# Nanobody recognition of a Chloroflexota nucleotidyltransferase domain

The target, a nucleotidyltransferase domain-containing protein from Chloroflexota: MQKRRTQLEAKFGRAWQVAEQGAALLKSEFGAERVAVFGSLLAPNLFHHRSDVDLAVWGLPEDDYFRAVGRLQSLDGQISVDLVVVEMASPRLQKKIAHEGKLL

The starting nanobody: QVQLQESGGGLVEAGGSLRLSCLGSGLFSRFSERGWFRQAPGKEREFVASIATKTGKKNYADSVKGRFTISRDNAKNTVYLQMSSLKPEDTAVYYCAGFFYDTGTVWGQGTQVTVSS

Folding the sequences together gives this model.
């Protein structure tokens, strides 16, 4: 087993843990209604060492975006989280999330 | 295209004060929120403070409440972080950030703050 492939598989597993933890945090601490993951976490063959966790959120208070980003980024020092507020996203991105996203 | 430029960092003794500035260019009215993050060596980037454009609501990390104040000057397209009662644990690179709700977050290049004991 190649050491680099084993490290990537471990990072993929940690990235999924971060996504689940992030969804729970957004709901419990910020009152979010729904959270979905999209992007490379849903396509393991596209996931690589620099891949972000892409989260989409509904019902996040408008004035709390940076505080929420800060909490999400503190979940793991090696896993970056991008956060999209769906109500404020472009129609194209909203459709992408609706078709490709997985609710958590 | 919006650019953010931090200034005001430097070396200061514990208990001292600094004021950081973040000058924005371009479409200032498109920011919905602006703020400050910081990153110490070997640590994760952490939220420090933010101010919402429409409401003026301010948020602070618990570690800086009562010591740091965020403010803005819309005529100068500038956001400030007034830091007081500085501690060695405040040592970090401080990043300005602005959120565009249709494109995401824009980051500055960072300014070093070093607090000596």
């Amino acid at each position: 087993m190649q050491k680099r492939r084993t490290q990537l598989e471990a990072k993929f597993g940690r990235a999924w843990q971060v996504a689940e933890q992030g969804a729970a945090l957004l709901k419990s601490e910020f009152g979010a209604e729904r959270v979905a993951v999209f992007g490379s976490l849903l396509a393991p063959n596209l996931f690589h060492h620099r891949s972000d966790v892409d989260l989409a959120v509904w019902g996040l208070p408008e004035d709390d975006y940076f505080r929420a980003v800060g909490r999400l980024q503190s979940l793991d020092g090696q896993i970056s989280v991008d956060l999209v507020v769906v109500e404020m996203a472009s129609p194209r991105l909203q459709k992408k999330i609706a078709h490709e996203g997985k609710l958590l | 295209q919006v650019q953010l430029q931090e200034s005001g960092g430097g070396l200061v003794e514990a208990g001292g004060s600094l004021r950081l500035s973040c000058l924005g260019s371009g479409l200032f009215s498109r920011f919905s929120e602006r703020g400050w993050f910081r990153q110490a060596p070997g640590k994760e980037r952490e939220f420090v403070a933010s101010i919402a454009t429409k409401t003026g609501k301010k948020n602070y990390a618990d570690s800086v409440k009562g010591r740091f104040t965020i403010s803005r000057d819309n005529a100068k397209n500038t956001v400030y972080l007034q830091m007081s009662s500085l501690k060695p644990e405040d040592t970090a690179v401080y990043y300005c950030a602005g959120f565009f709700y249709d494109t995401g977050t824009v980051w500055g290049q960072g300014t070093q703050v070093t607090v000596s004991s």

## The site

The site centers on a target helix bearing Asp63, Asp64, Tyr65, Phe66 and Arg67. Binder Phe37, Phe47 and Phe99, among others, surround its Phe66, while CDR2 meets the aspartates and CDR3 reaches target Met88. Residues are numbered sequentially along each chain, not by an antibody scheme.

All structures and outcomes here are computed, and none has been checked by experiment. Each trial is compared with the template, the best design so far.

## Trial 1: Arg34 to Pro, Thr55 to Asn

With Arg34 to Pro in CDR1 and Thr55 to Asn in CDR2, predicted affinity falls sharply. Arg34 only grazes target Phe66, whereas Thr55 hydrogen-bonds to target Asp63. The variant has no reliable pose, and neither replacement can be blamed individually.

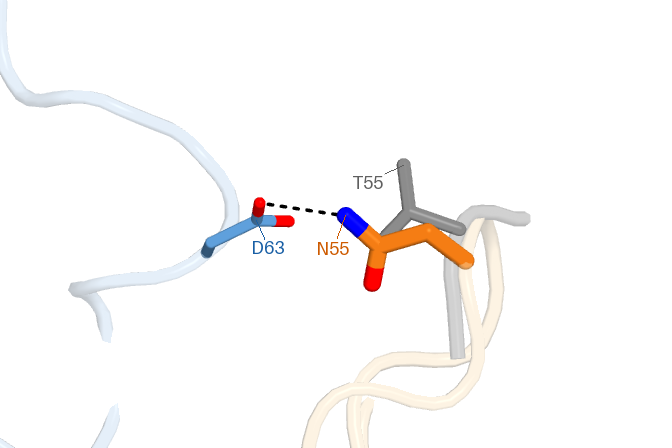
Thr55 to Asn beside Asp63, with the old side chain gray, the new one orange and the target blue. Throughout, dashed lines are the polar contacts of just the one model drawn; the description keeps to bonds found in a majority of the models.

## Trial 2: Gly35 to Thr

Gly35 to Thr is predicted to bind worse. This CDR1 glycine lies at the edge of target Phe66, possibly leaving little room for a branched side chain, though the variant's placement is uncertain.

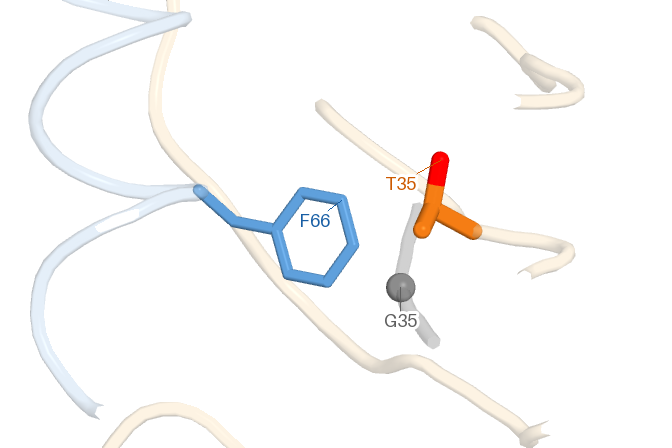
Gly35 to Thr near target Phe66.

## Trial 3: Gly35 to His

Gly35 to His is predicted to bind much worse, again without a trustworthy pose. A greater penalty for the larger residue is consistent with crowding near target Phe66.

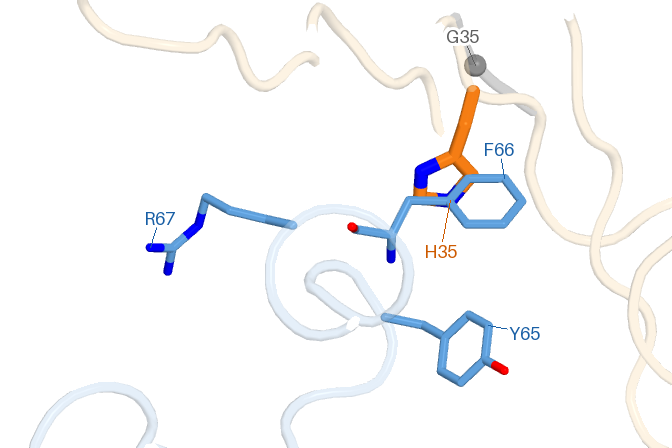
Gly35 to His, overlaid on the template's pose, with target Tyr65, Phe66 and Arg67.

## Trial 4: Arg34 to Pro, Asp102 to Asn

Pairing Arg34 to Pro with Asp102 to Asn in CDR3 lowers predicted affinity greatly. Asp102 only brushes target Met88, and the variant cannot be placed with confidence. Proline, common to this trial and the first, may distort the backbone, but it is never tested alone.

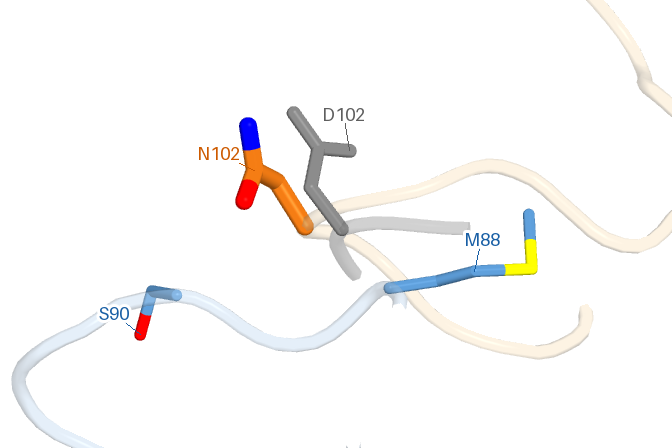
Asp102 to Asn, overlaid on the template's pose, with target Met88 and Ser90.

## Trial 5: Arg34 to Glu, Thr55 to Ser

Arg34 to Glu with Thr55 to Ser leaves predicted affinity about the same. Serine retains a hydroxyl and the hydrogen bond to target Asp63, though not threonine's packing. Position 34 stays marginal despite its reversed charge.

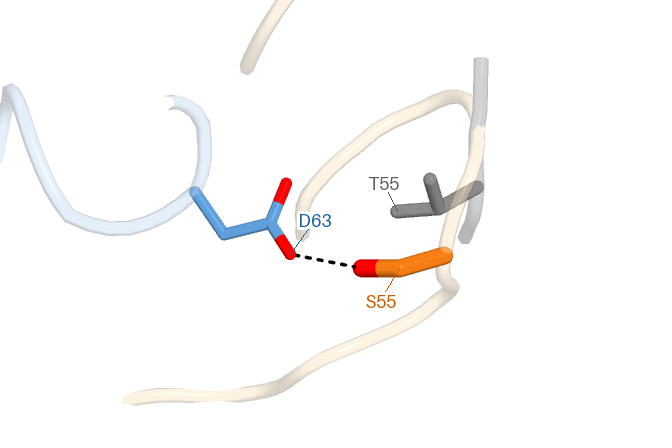
Thr55 to Ser beside target Asp63.

## Trial 6: Gly98 to Val

After Gly98 to Val in CDR3, the modelled interface is comparable. Valine, like glycine, scarcely meets target Phe66. A new salt bridge between binder Lys54 and target Glu62 brings no evident benefit.

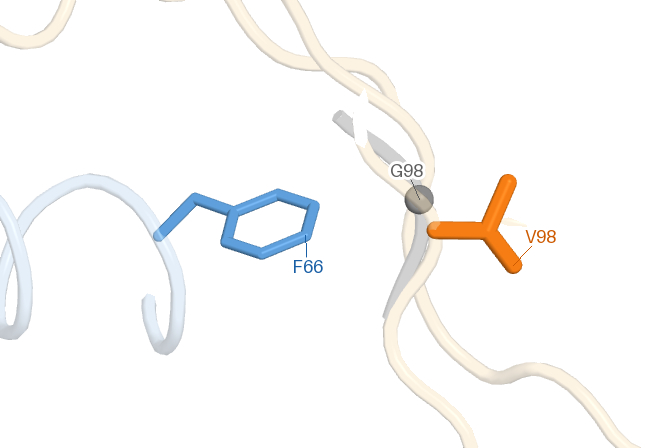
Gly98 to Val near target Phe66.

## Trial 7: Arg34 to Lys

Arg34 to Lys is predicted to bind about as well. Lysine preserves the charge and the glancing contact with target Phe66. The starting design remains the template.

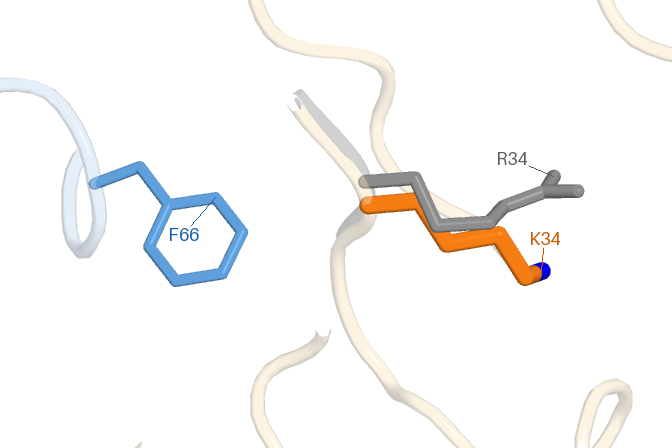
Arg34 to Lys near target Phe66.

## Trial 8: Phe99 to Tyr

Predicted affinity increases with Phe99 to Tyr in CDR3. The ring still rests against target Tyr65 and Phe66, but now also contacts Val85 and Met88 and hydrogen-bonds to the Val85 backbone. The added hydroxyl plausibly anchors it to this target strand.

Binder Asp102 gains hydrogen bonds to target Ser90, while binder Glu33 loses its bonds to the helix backbone. This variant becomes the template.

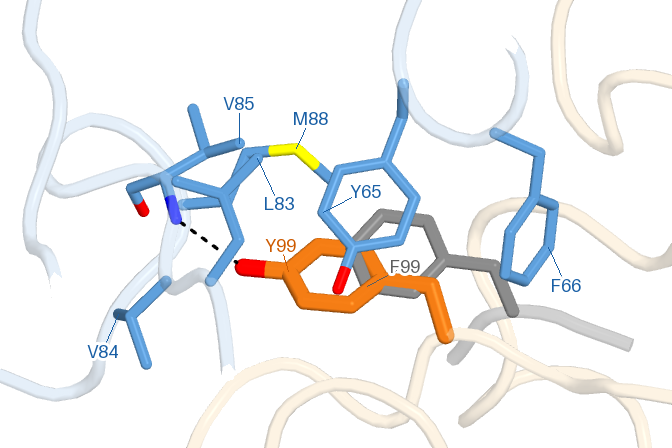
Phe99 to Tyr among target Tyr65, Phe66, Leu83, Val84, Val85 and Met88.

## Trial 9: Tyr101 to Gln

Tyr101 to Gln in CDR3 is predicted to bind better. Tyrosine lies against target Met88, whereas glutamine hydrogen-bonds to that residue's backbone. A flexible amide may suit this exposed main chain better than a ring does. Gln101 is carried forward.

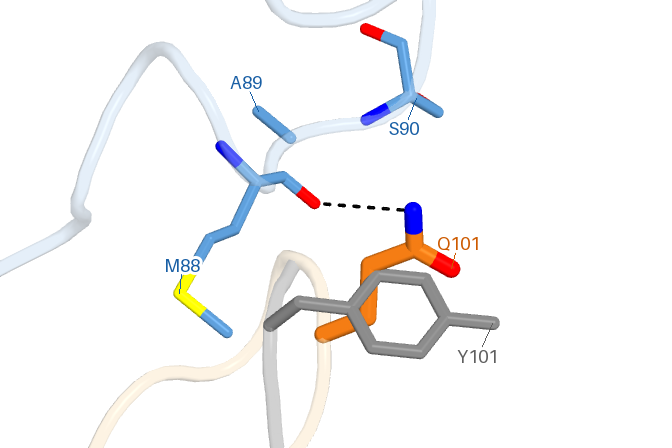
Tyr101 to Gln beside target Met88, Ala89 and Ser90.

## Trial 10: Ser32 to Leu, Glu33 to Val

The modelled interface improves with Ser32 to Leu and Glu33 to Val in CDR1. Leucine packs against target Met88, which serine hardly reaches. Valine keeps the contact with target Phe66, adds Glu62 and removes a negative charge near an acidic patch. Either replacement could explain the gain, and both enter the template.

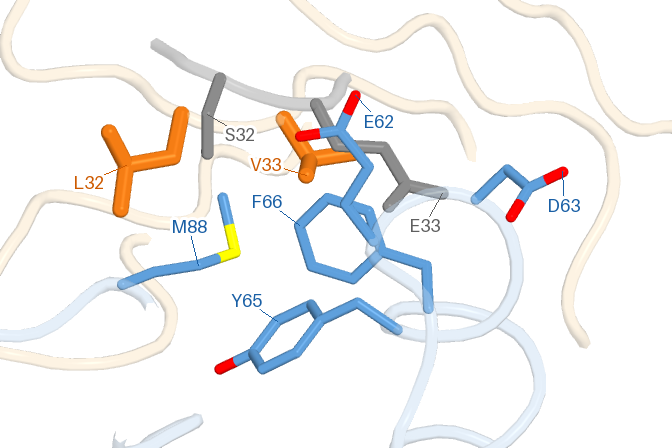
Ser32 to Leu and Glu33 to Val with target Glu62, Asp63, Tyr65, Phe66 and Met88.

## Trial 11: Gly104 to Tyr

Gly104 to Tyr in CDR3 is predicted to bind far worse. Glycine skirts target Tyr65 and Leu83; tyrosine reaches target Phe38, Asp82 and Val84, and its backbone bonds to Tyr65. However, binder Gln101 loses its hydrogen bond to target Met88, as does binder Tyr60 to target Arg67. Accommodating the ring may displace the binder from better contacts.

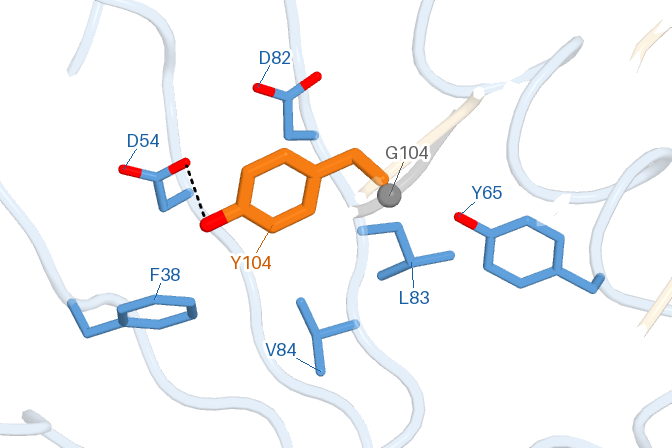
Gly104 to Tyr with target Phe38, Asp54, Tyr65, Asp82, Leu83 and Val84.

## Trial 12: Ala52 to Val, Gly98 to Val

Predicted affinity is higher with Ala52 to Val in CDR2 and Gly98 to Val. Val52 extends alanine's packing on target Glu62 to Asp63, and binder Asn59 gains a hydrogen bond to target Asp64. Val98 remains peripheral and was neutral on the starting design, which points toward Val52 without proving it responsible. Both are retained.

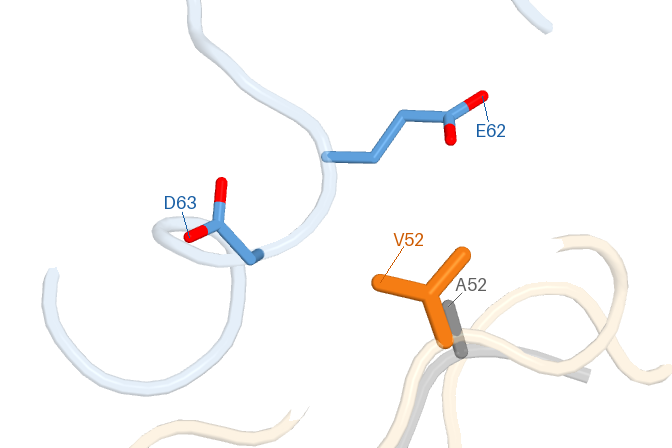
Ala52 to Val against target Glu62 and Asp63.

## Trial 13: Arg34 to Met

Arg34 to Met makes no appreciable difference to predicted affinity. Methionine also just skims target Phe66, so charge here seems unimportant. The template keeps arginine.

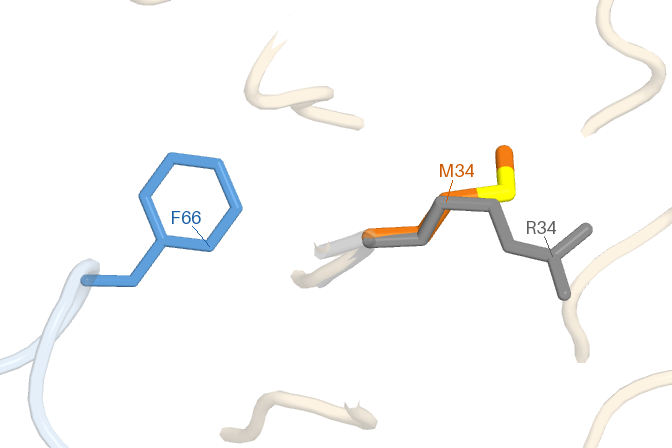
Arg34 to Met near target Phe66.

## Trial 14: Asn59 to Asp, Asp102 to Leu

The modelled interface deteriorates severely with Asn59 to Asp in CDR2 and Asp102 to Leu. Asp59 forms a salt bridge with target Arg67 but gives up asparagine's hydrogen bonds, including those to target Asp63 and Asp64, where a donor is needed. Leu102 touches target Ser90 but loses the hydrogen bonds to it and the packing on Leu93. Either loss may be responsible.

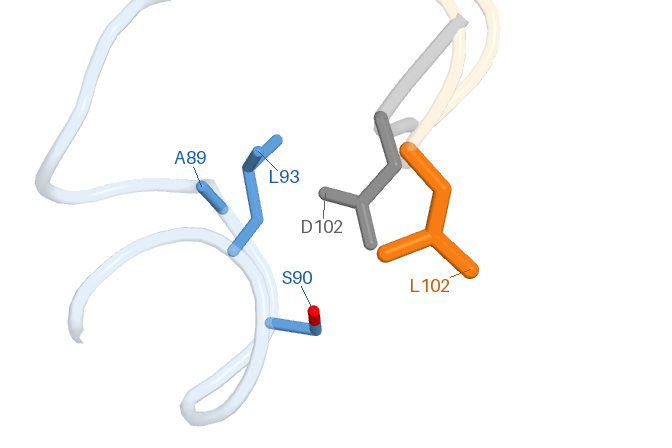
Asp102 to Leu beside target Ala89, Ser90 and Leu93.

## Trial 15: Asp102 to Ala, Gly104 to Tyr

Asp102 to Ala with Gly104 to Tyr is predicted to bind worse. Alanine trades the hydrogen bonds with target Ser90 for packing on Met88, and Tyr104 finds no stable partner. Binder Asn59 and Tyr60 also lose their bonds to target Arg67, again suggesting a disturbed fit.

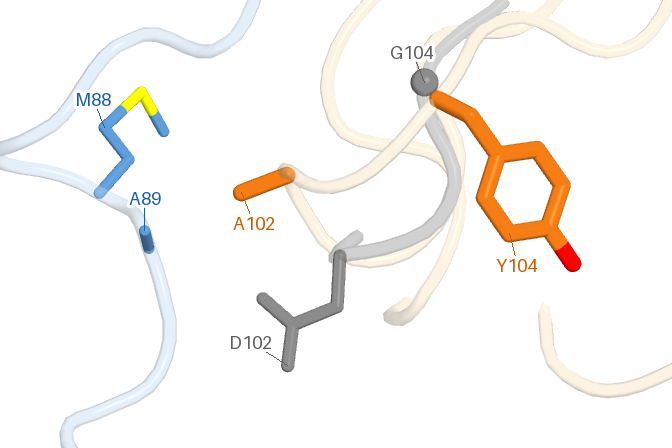
Asp102 to Ala and Gly104 to Tyr with target Met88 and Ala89, the template overlaid on the variant's pose.

## Trial 16: Val33 to Ile, Val52 to Ile

Predicted affinity holds steady with Val33 to Ile and Val52 to Ile. Ile33 spreads from target Phe66 to Glu62, Tyr65 and Met88, but Ile52 no longer contacts target Asp63, and binder Asn59 loses bonds to target Asp64 and Arg67. Gains and losses may cancel, and the valines stay.

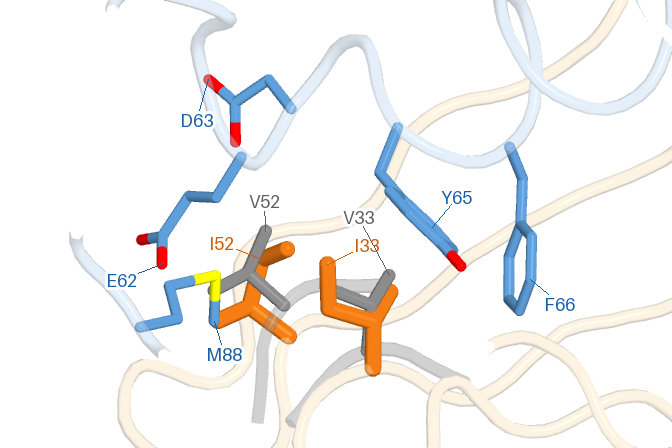
Val33 to Ile and Val52 to Ile with target Glu62, Asp63, Tyr65, Phe66 and Met88.

## Trial 17: Leu32 to Phe

Leu32 to Phe is predicted to bind similarly. Both side chains lie against target Met88, and the ring offers no apparent advantage. Leucine is kept.

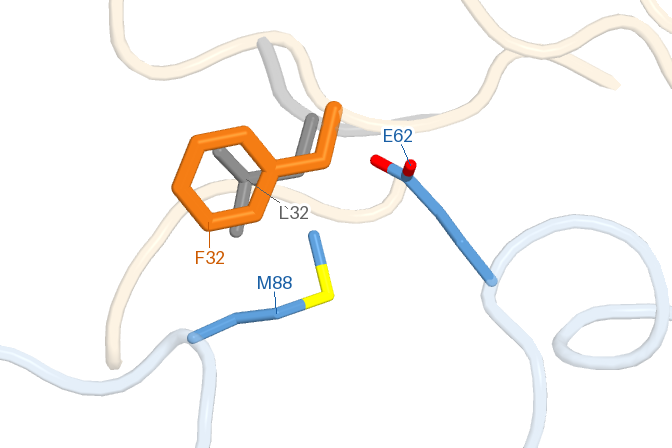
Leu32 to Phe with target Glu62 and Met88.

## The resulting design

The best design overall comes from trial 12: QVQLQESGGGLVEAGGSLRLSCLGSGLFSRFLVRGWFRQAPGKEREFVASIVTKTGKKNYADSVKGRFTISRDNAKNTVYLQMSSLKPEDTAVYYCAVYFQDTGTVWGQGTQVTVSS

It carries Leu32, Val33, Val52, Val98, Tyr99 and Gln101. Its interface is modelled with confidence, and it is predicted to bind far better than the starting nanobody.

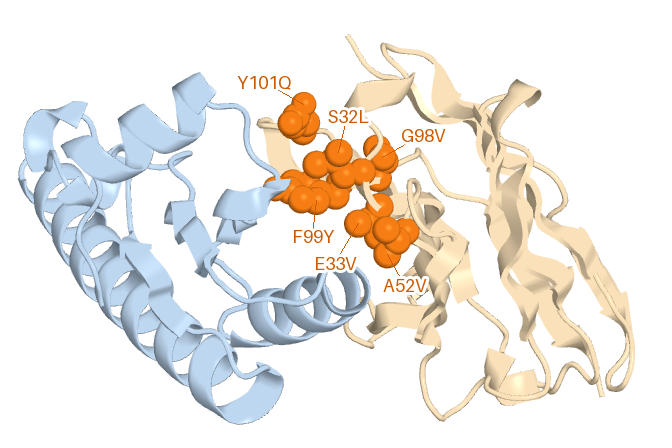
The final complex, target pale blue and binder pale orange, with the changed side chains as orange spheres.

## What this target wants

The predictions favor a largely hydrophobic cradle for target Phe66, including binder Val33 and the framework's Phe37 and Phe47, although the latter pair is never varied. They also favor a sizeable nonpolar residue at binder position 32 against target Met88, and a compact one at 52 against target Glu62 and Asp63.

Around this core, the favored side chains form hydrogen bonds, often to the target's backbone. Binder Tyr99 bonds to Val85 and Gln101 to Met88, each supported by a single replacement. Binder Asn59, engaging Asp63, Asp64 and Arg67, and binder Asp102, engaging Ser90, appear worth preserving, though they are only changed in pairs.

The predictions argue against replacing the binder's Gly35 with larger residues, against tyrosine at 104 and, less directly, against proline at 34, a position otherwise tolerant. Added bulk that displaces existing hydrogen bonds brings no predicted gain.